Scientist: A histidine on one strand sits amid the binding site of our target, a bacterial DUF2188 domain-containing protein. The target is: MNRKVYDIAKGHDGEWKGTLRGASRPSVSAPTKAQALERTVEIAKNASLSQVVIHKENGVIQNERTYGADPRRFPG

The starting nanobody, numbered sequentially rather than by an antibody scheme, is: EVQLQASGGGLVQAGGSLRLSCAASRSISSFMYMGWYRQAPGKQRELVASINSYGGTYYPDSVKGRFAISRDNAENTVYLQMNSLKPEDTAVYYCNTRTFGGQNFWGQGTQVTVSS

Predicted structure:
């Protein structure tokens, strides 16, 4: 099972991107962080296990969210 | 372990330019961010430029339009081009990087002195 990690960060063109880590191009591009995050979360929720890492414009990590993990797959 | 070597500082007259370099001991493609901070005596350290692995750059208003950060992946080096320098830019400049895993590394400082 392969965890997908998306970064929400500003891109070269000044728009906010949701990019699968390791991908050559973003999955989402939007004019605001909130819009990029919202669309990226929709994509991340469709994966079996995913993480969305949210970055401030200045490079500091703002927040992390985990999706798709089901605790019942790992009873205990 | 990541080692960062900053260089390019010096003395320059107001209105002049300098280019700072930050050479990394391993591939800079493994870093989420590389950036430059500065600290003048008695002042808090402040970020003056950053570039993320997706090409986004950030500058505070105090240097925007005068400073430009860039990456050279082949040389594992990040540059800070500083133009239209002012005496207020006098400080020790530090490069910093953050990995995708959240680890931070700092280089040694390089002194920039701008005389009027």
């Amino acid at each position: 099972m392969n965890r997908k990690v998306y970064d929400i960060a500003k891109g070269h063109d000044g728009e906010w991107k949701g990019t699968l880590r390791g991908a050559s191009r973003p999955s989402v591009s939007a004019p605001t962080k909130a819009q990029a995050l919202e669309r990226t979360v929709e994509i991340a929720k469709n994966a079996s296990l995913s993480q969305v890492v949210i970055h401030k414009e200045n490079g500091v990590i703002q927040n992390e969210r985990t999706y798709g993990a089901d605790p019942r797959r790992f009873p205990g | 372990e990541v080692q960062l070597q900053a260089s390019g500082g010096g003395l320059v007259q107001a209105g002049g330019s300098l280019r700072l370099s930050c050479a990394a001991s391993r591939s800079i493609s493994s870093f989420m961010y590389m950036g430059w901070y500065r600290q003048a005596p008695g002042k808090q350290r402040e970020l003056v430029a950053s570039i993320n692995s997706y090409g986004g750059t950030y500058y505070p208003d105090s240097v925007k339009g005068r400073f430009a950060i860039s990456r050279d992946n082949a040389e594992n080096t990040v540059y800070l081009q500083m133009n239209s320098l002012k005496p207020e830019d006098t400080a020790v400049y530090y490069c910093n990087t953050r990995t995708f895993g959240g680890q931070n590394f700092w280089g040694q400082g390089t002194q920039v002195t701008v005389s009027s």

Colleague: The complexes are all models, so every structure and binding outcome is predicted rather than measured.

Scientist: In the binder's CDR2, Asn52 hydrogen-bonds to the backbone of target Lys10. Is Asn52→Arg predicted to bind more strongly?

Colleague: No, far more weakly. No reliable pose emerges, perhaps because arginine is too long for that bond.

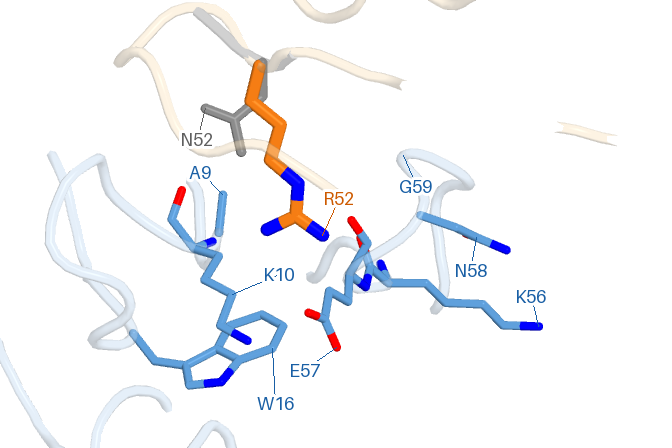
Asn52→Arg overlaid on the earlier pose, with the old side chain gray, the new orange, and target residues including Lys10 and Glu57 blue. Here and below, any dashes link polar atoms that lie close in one sampled model; the text follows the consensus of the predictions, so the two can differ.

Scientist: Binder Ser53 has no steady contact. Tyr54 lies against target Asp7, Ala9 and Thr19, hydrogen-bonds to Asp7 and pairs backbones with His12. Do Ser53→Ala and Tyr54→Trp weaken the interaction?

Colleague: No, the predicted interaction tightens, making this the incumbent, the design we build on. Tryptophan loses the Asp7 hydrogen bond, keeps the rest and reaches target His55. Its broader ring may help, but so may the alanine.

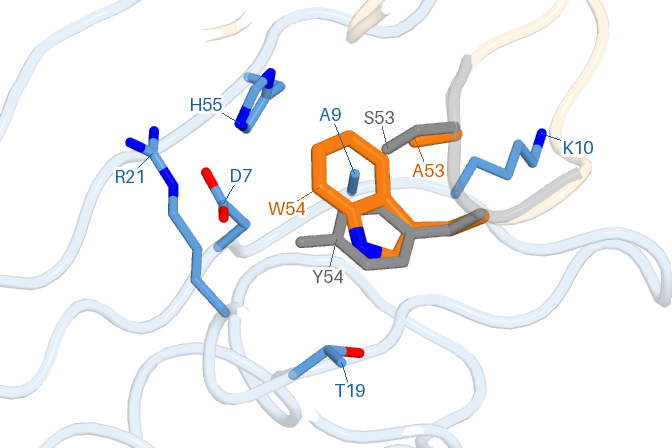
Ser53→Ala and Tyr54→Trp, with target Asp7, Ala9, Thr19 and His55.

Scientist: Met32, in CDR1, rests on target His55. Does Met32→Gly hold on as well?

Colleague: No, it is predicted to hold less well. Binder Arg98 picks up target Val60, but that apparently cannot replace the lost methionine contact.

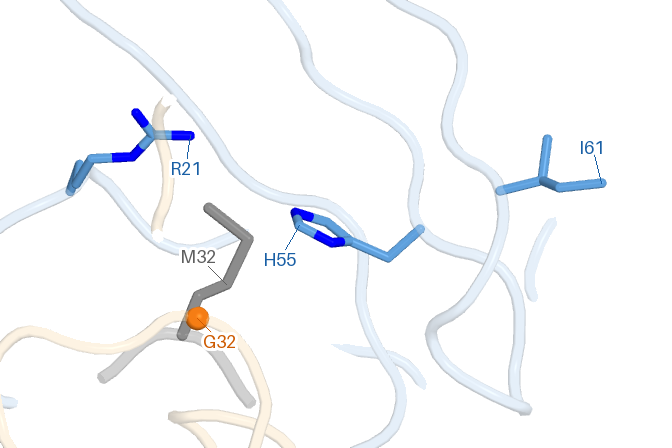
Met32→Gly, with target Arg21, His55 and Ile61.

Scientist: Tyr58, in CDR2, lies against target Glu57 and Asn58. Does Tyr58→Arg improve binding?

Colleague: No, predicted binding is far worse, with no dependable pose. A positive charge near the glutamate seems a poor substitute for the ring.

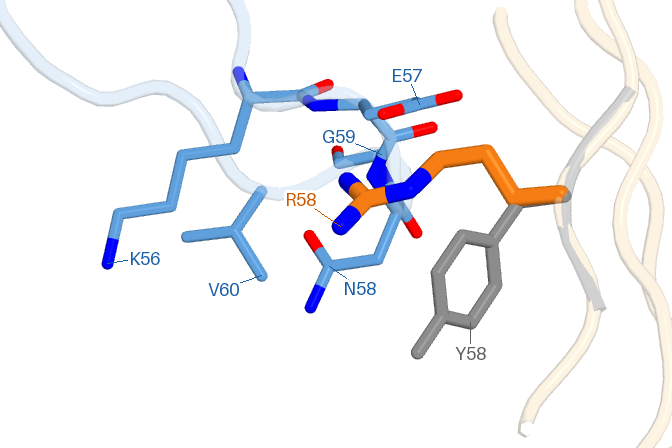
Tyr58→Arg overlaid on the earlier pose, with target Glu57 and Asn58.

Scientist: Binder Trp54 covers target Asp7, Ala9, Thr19 and His55, while Asn104 in CDR3 has no steady partner. Tell me whether Trp54→Tyr with Asn104→Asp gains or loses affinity.

Colleague: Neither; predicted affinity is about the same, and the incumbent stays. Tyrosine trades His55 for the Asp7 hydrogen bond, and the backbone of binder Phe100 bonds to target Arg21. Either ring seems acceptable.

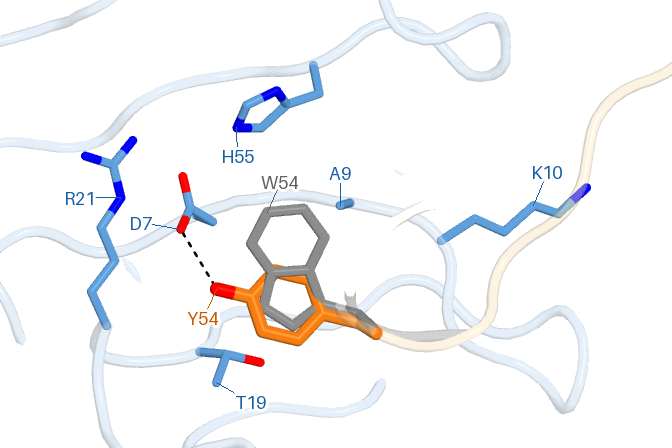
Trp54→Tyr, with target Asp7, Thr19 and His55.

Scientist: In CDR2, Gly55 grazes target Gly11 and His12, and Gly56 pairs backbones with target Lys10. Is Gly55→His with Gly56→Arg a stronger binder?

Colleague: No, it is predicted to be much weaker, and its placement is uncertain. Two bulky side chains may crowd the target strand.

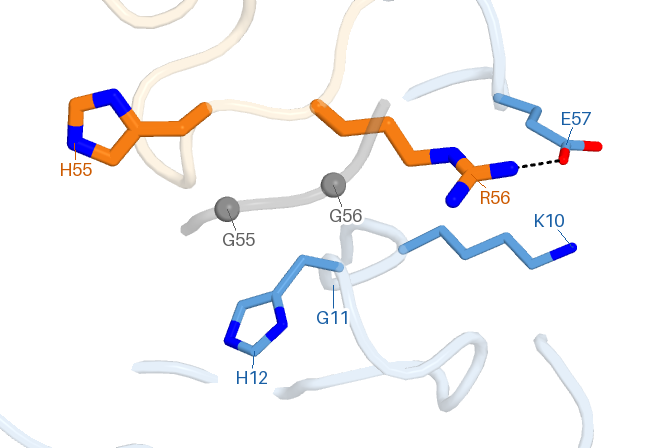
Gly55→His and Gly56→Arg, with target Lys10, Gly11 and His12.

Scientist: Phe100, in CDR3, leans on target Arg21. Does Phe100→Thr weaken the interaction?

Colleague: Yes, in the prediction it does. That contact disappears, as does binder Met32's with target His55. Threonine is probably too short to lie along the arginine.

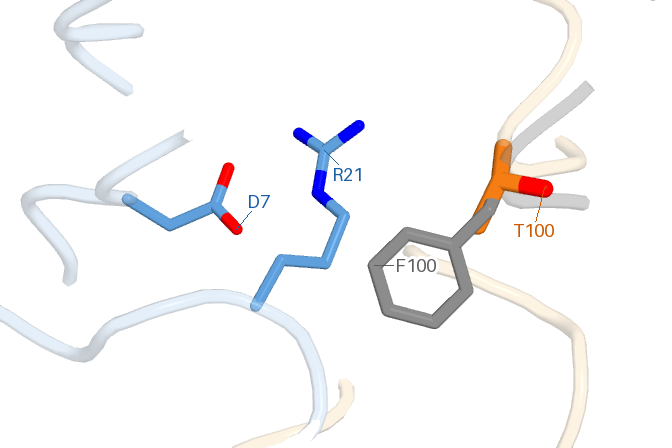
Phe100→Thr, with target Asp7 and Arg21.

Scientist: Binder Asn52 and Gly56 both bond to target Lys10's backbone. With Asn52→Arg and Gly56→Leu, does the design hold on as well?

Colleague: No, its predicted hold is far poorer, with no convincing pose. Arg52 was already damaging alone, so leucine's share is unclear.

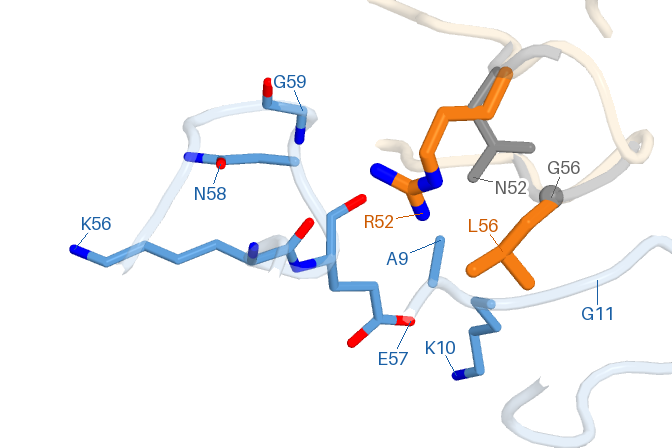
Asn52→Arg and Gly56→Leu overlaid on the earlier pose, with target Lys10 and Gly11.

Scientist: Binder Trp54 covers the patch around target Ala9, while binder Thr57 has no steady contact. Do Trp54→Arg and Thr57→Lys improve binding?

Colleague: No, computed binding is far worse, and the pose is unresolved. Losing the ring is a plausible cause, though the lysine could contribute.

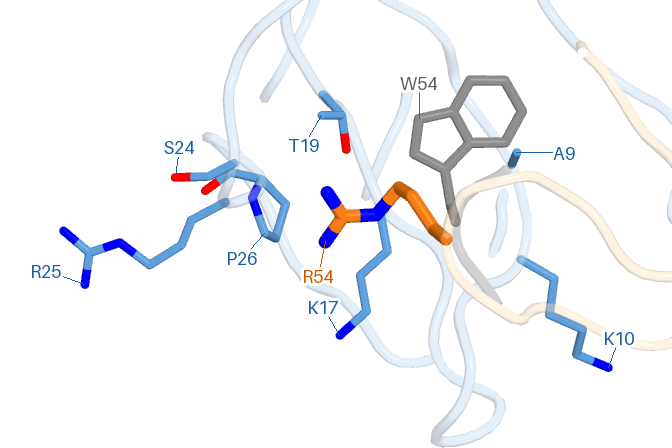
Trp54→Arg overlaid on the earlier pose, with target Ala9, Lys10 and Thr19.

Scientist: Binder Gly55 skims target Gly11 and His12, and binder Tyr58 meets target Glu57 and Asn58. Does Gly55→Lys with Tyr58→Ala gain or lose affinity?

Colleague: It loses predicted affinity. Lysine settles against His12, and alanine still touches both of tyrosine's partners. Alanine's smaller surface may be the cost, but the mutations aren't separated.

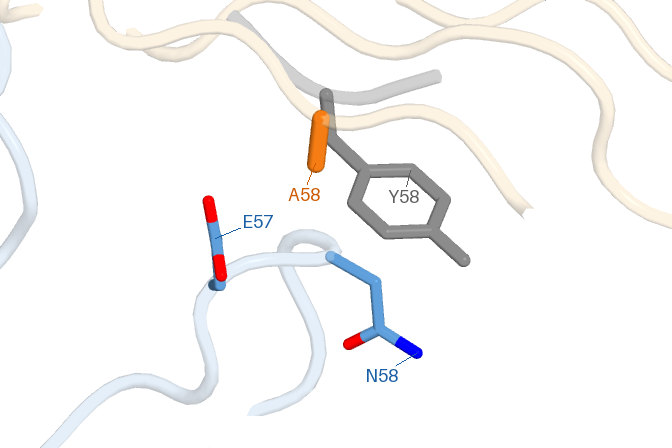
Tyr58→Ala, with target Glu57 and Asn58.

Scientist: Is Gly56→Ser alone, at the backbone pairing with target Lys10, a stronger binder?

Colleague: No, it is modelled as weaker. Serine touches target Lys10 and Gly11 but loses the pairing, although binder Phe100 gains a backbone bond to target Arg21. The loop may need glycine's flexibility.

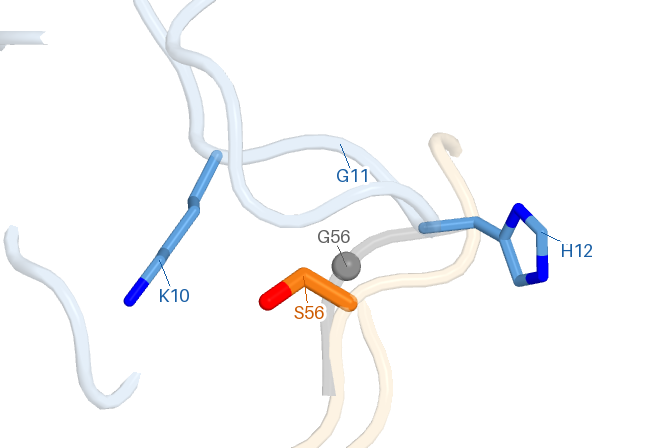
Gly56→Ser, with target Lys10, Gly11 and His12.

Scientist: In the incumbent, CDR1's Tyr33 touches target His55 and Gly59 and hydrogen-bonds to that histidine. CDR3's Gly101 has no steady contact. Do Tyr33→Leu and Gly101→Ser weaken the interaction?

Colleague: No, it is predicted to tighten, and both join the incumbent. Leucine keeps only Gly59 and serine finds no stable partner, so the contacts don't explain the gain.

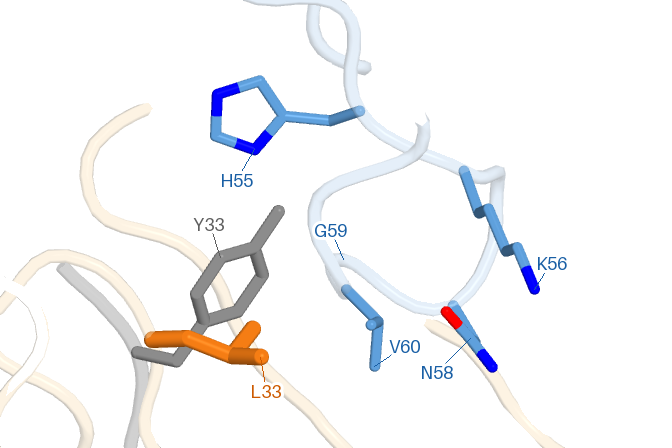
Tyr33→Leu, with target His55, Gly59 and Val60.

Scientist: Take Asn52→Asp at the bond to target Lys10, with Gly55→Asn beside target Gly11 and His12. Does that hold on as well?

Colleague: No, far less well in the model. The binder sits differently, with Asp52 bonded to the backbone of target Ser29 and Asn55 lacking steady contact. Aspartate cannot donate a hydrogen bond as asparagine does, which may matter.

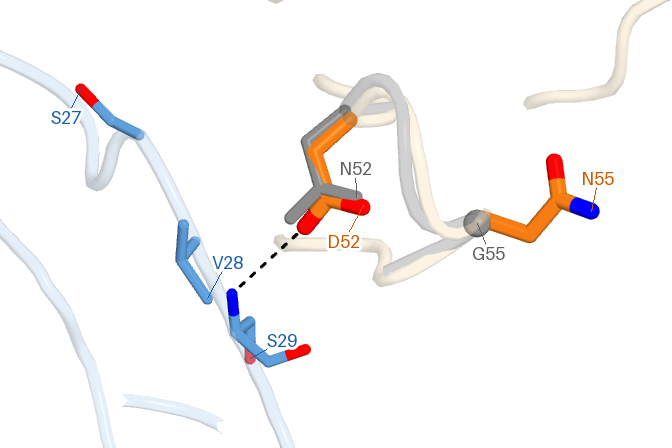
Asn52→Asp and Gly55→Asn, with the old binder overlaid on the new pose by target Ser27, Val28 and Ser29.

Scientist: Does Gly55→Ser alone, where the binder brushes target Gly11 and His12, improve binding?

Colleague: No, predicted binding stays about the same, so the incumbent keeps glycine. Serine rests on His12, suggesting room for a small side chain.

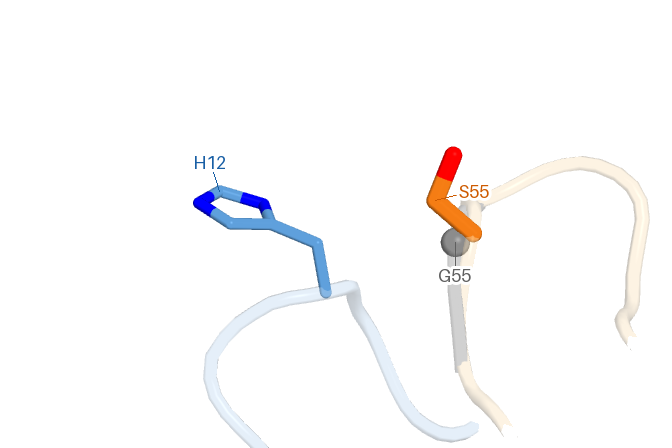
Gly55→Ser, with target His12.

Scientist: Binder Met32 now touches target His55 and Ile61, while binder Ala53 has no steady partner. Is Met32→Phe with Ala53→Ser stronger?

Colleague: No, weaker by prediction. The partners are unchanged, so contacts give no explanation. The rigid ring may fit less well, or alanine may support the loop.

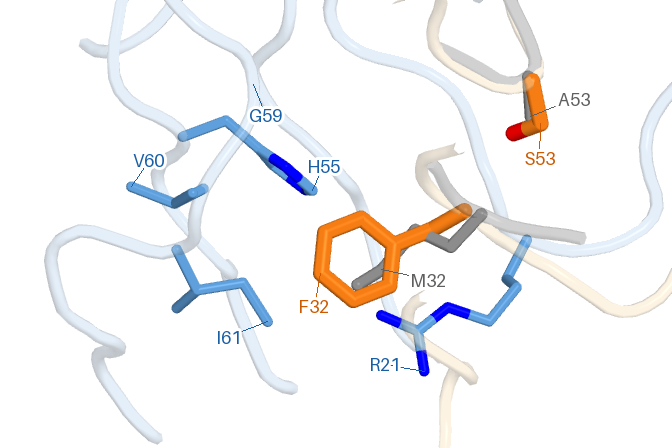
Met32→Phe and Ala53→Ser, with target His55 and Ile61.

Scientist: Does Tyr58→Thr, replacing the ring against target Glu57 and Asn58, weaken the interaction?

Colleague: Yes, the predicted interaction weakens greatly, leaving no trustworthy pose. The flat ring seems preferred, though size alone can't explain why the alanine design suffers less.

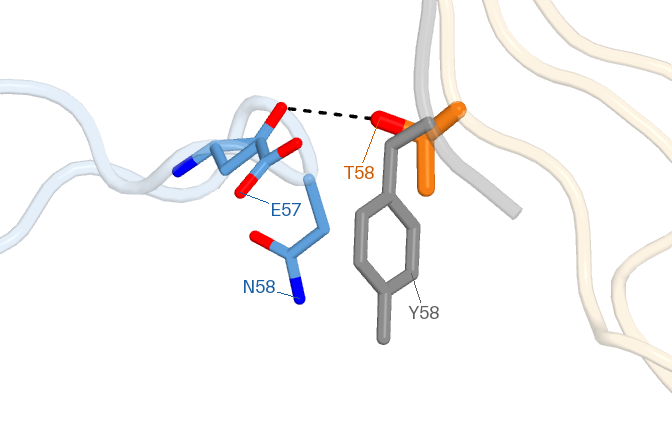
Tyr58→Thr, with target Glu57 and Asn58.

Scientist: CDR3's Arg98 starts out contacting target Gly59 and Ile61, but has no steady partner in the incumbent. Does Arg98→Lys hold on as well?

Colleague: Yes, and even better in the prediction, so it becomes the incumbent. Lysine only brushes target Val60, too little to explain the gain. Its slimmer tip may fit more easily.

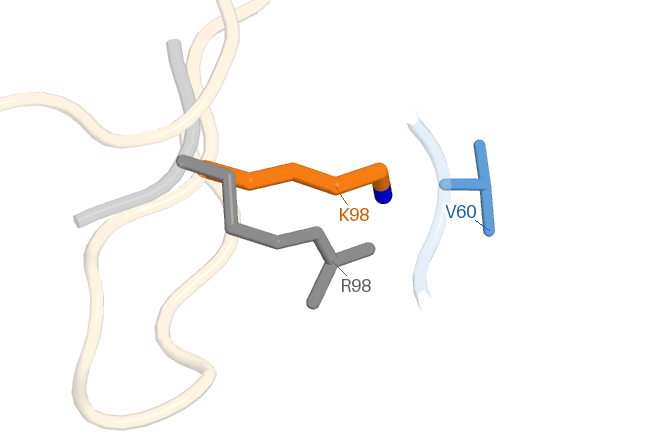
Arg98→Lys, with target Val60.

Scientist: Binder Leu33 now sits on target Gly59 and Val60, and binder Lys98 grazes that valine. Do Leu33→Ile and Lys98→Gly improve binding?

Colleague: No, predicted binding is far worse. Isoleucine keeps Gly59, but neither position reaches Val60. Uncovering it may be costly, or glycine may loosen CDR3.

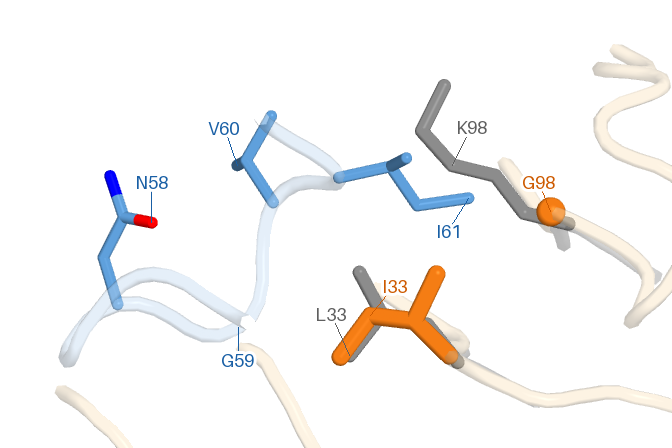
Leu33→Ile and Lys98→Gly, with target Gly59 and Val60.

Scientist: Consider Asn52→Gln at the bond to target Lys10, plus Gly55→Arg beside target Gly11 and His12. Is affinity gained or lost?

Colleague: Predicted affinity falls sharply, and no clear pose forms. Glutamine may overshoot the backbone bond, though arginine's bulk could also contribute.

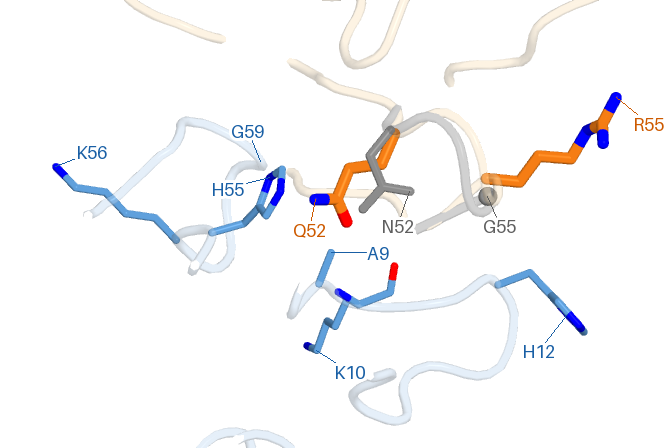
Asn52→Gln and Gly55→Arg overlaid on the earlier pose, with target Lys10 and His12.

Scientist: Which design is best overall?

Colleague: The one carrying Tyr33→Leu, Ser53→Ala, Tyr54→Trp, Arg98→Lys and Gly101→Ser. It is predicted to bind far better than the start, with a confidently modelled interface: EVQLQASGGGLVQAGGSLRLSCAASRSISSFMLMGWYRQAPGKQRELVASINAWGGTYYPDSVKGRFAISRDNAENTVYLQMNSLKPEDTAVYYCNTKTFSGQNFWGQGTQVTVSS

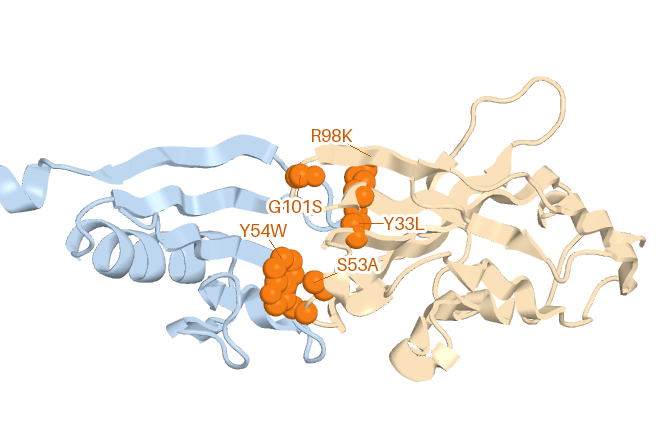
The final complex, with the target pale blue, the binder pale orange and side chains that differ from the start as orange spheres.

Scientist: What does this target want from a binder?

Colleague: The predictions favor a CDR2 fitted closely to the target's backbone from Lys10 to His12. On the binder, that means Asn52, Gly56 and a small residue at 55. They also favor tryptophan or tyrosine at 54 over target Asp7, Ala9 and Thr19, binder Tyr58 against target Glu57 and Asn58, and binder Phe100 on target Arg21.

Elsewhere, flexible, nonpolar Met32 suits target His55 and Ile61, while binder Leu33 and Lys98 sit by target Val60. Binder Leu47 and Ser50 also meet target Asn58 but are untested, and the separate worth of binder Leu33, Ala53 and Ser101 is unknown. The predictions argue against replacing the binder's Asn52 or Gly56, stripping away Met32's side chain or the rings at 54, 58 and 100, and putting arginine into CDR2, where every design that tries it fares far worse.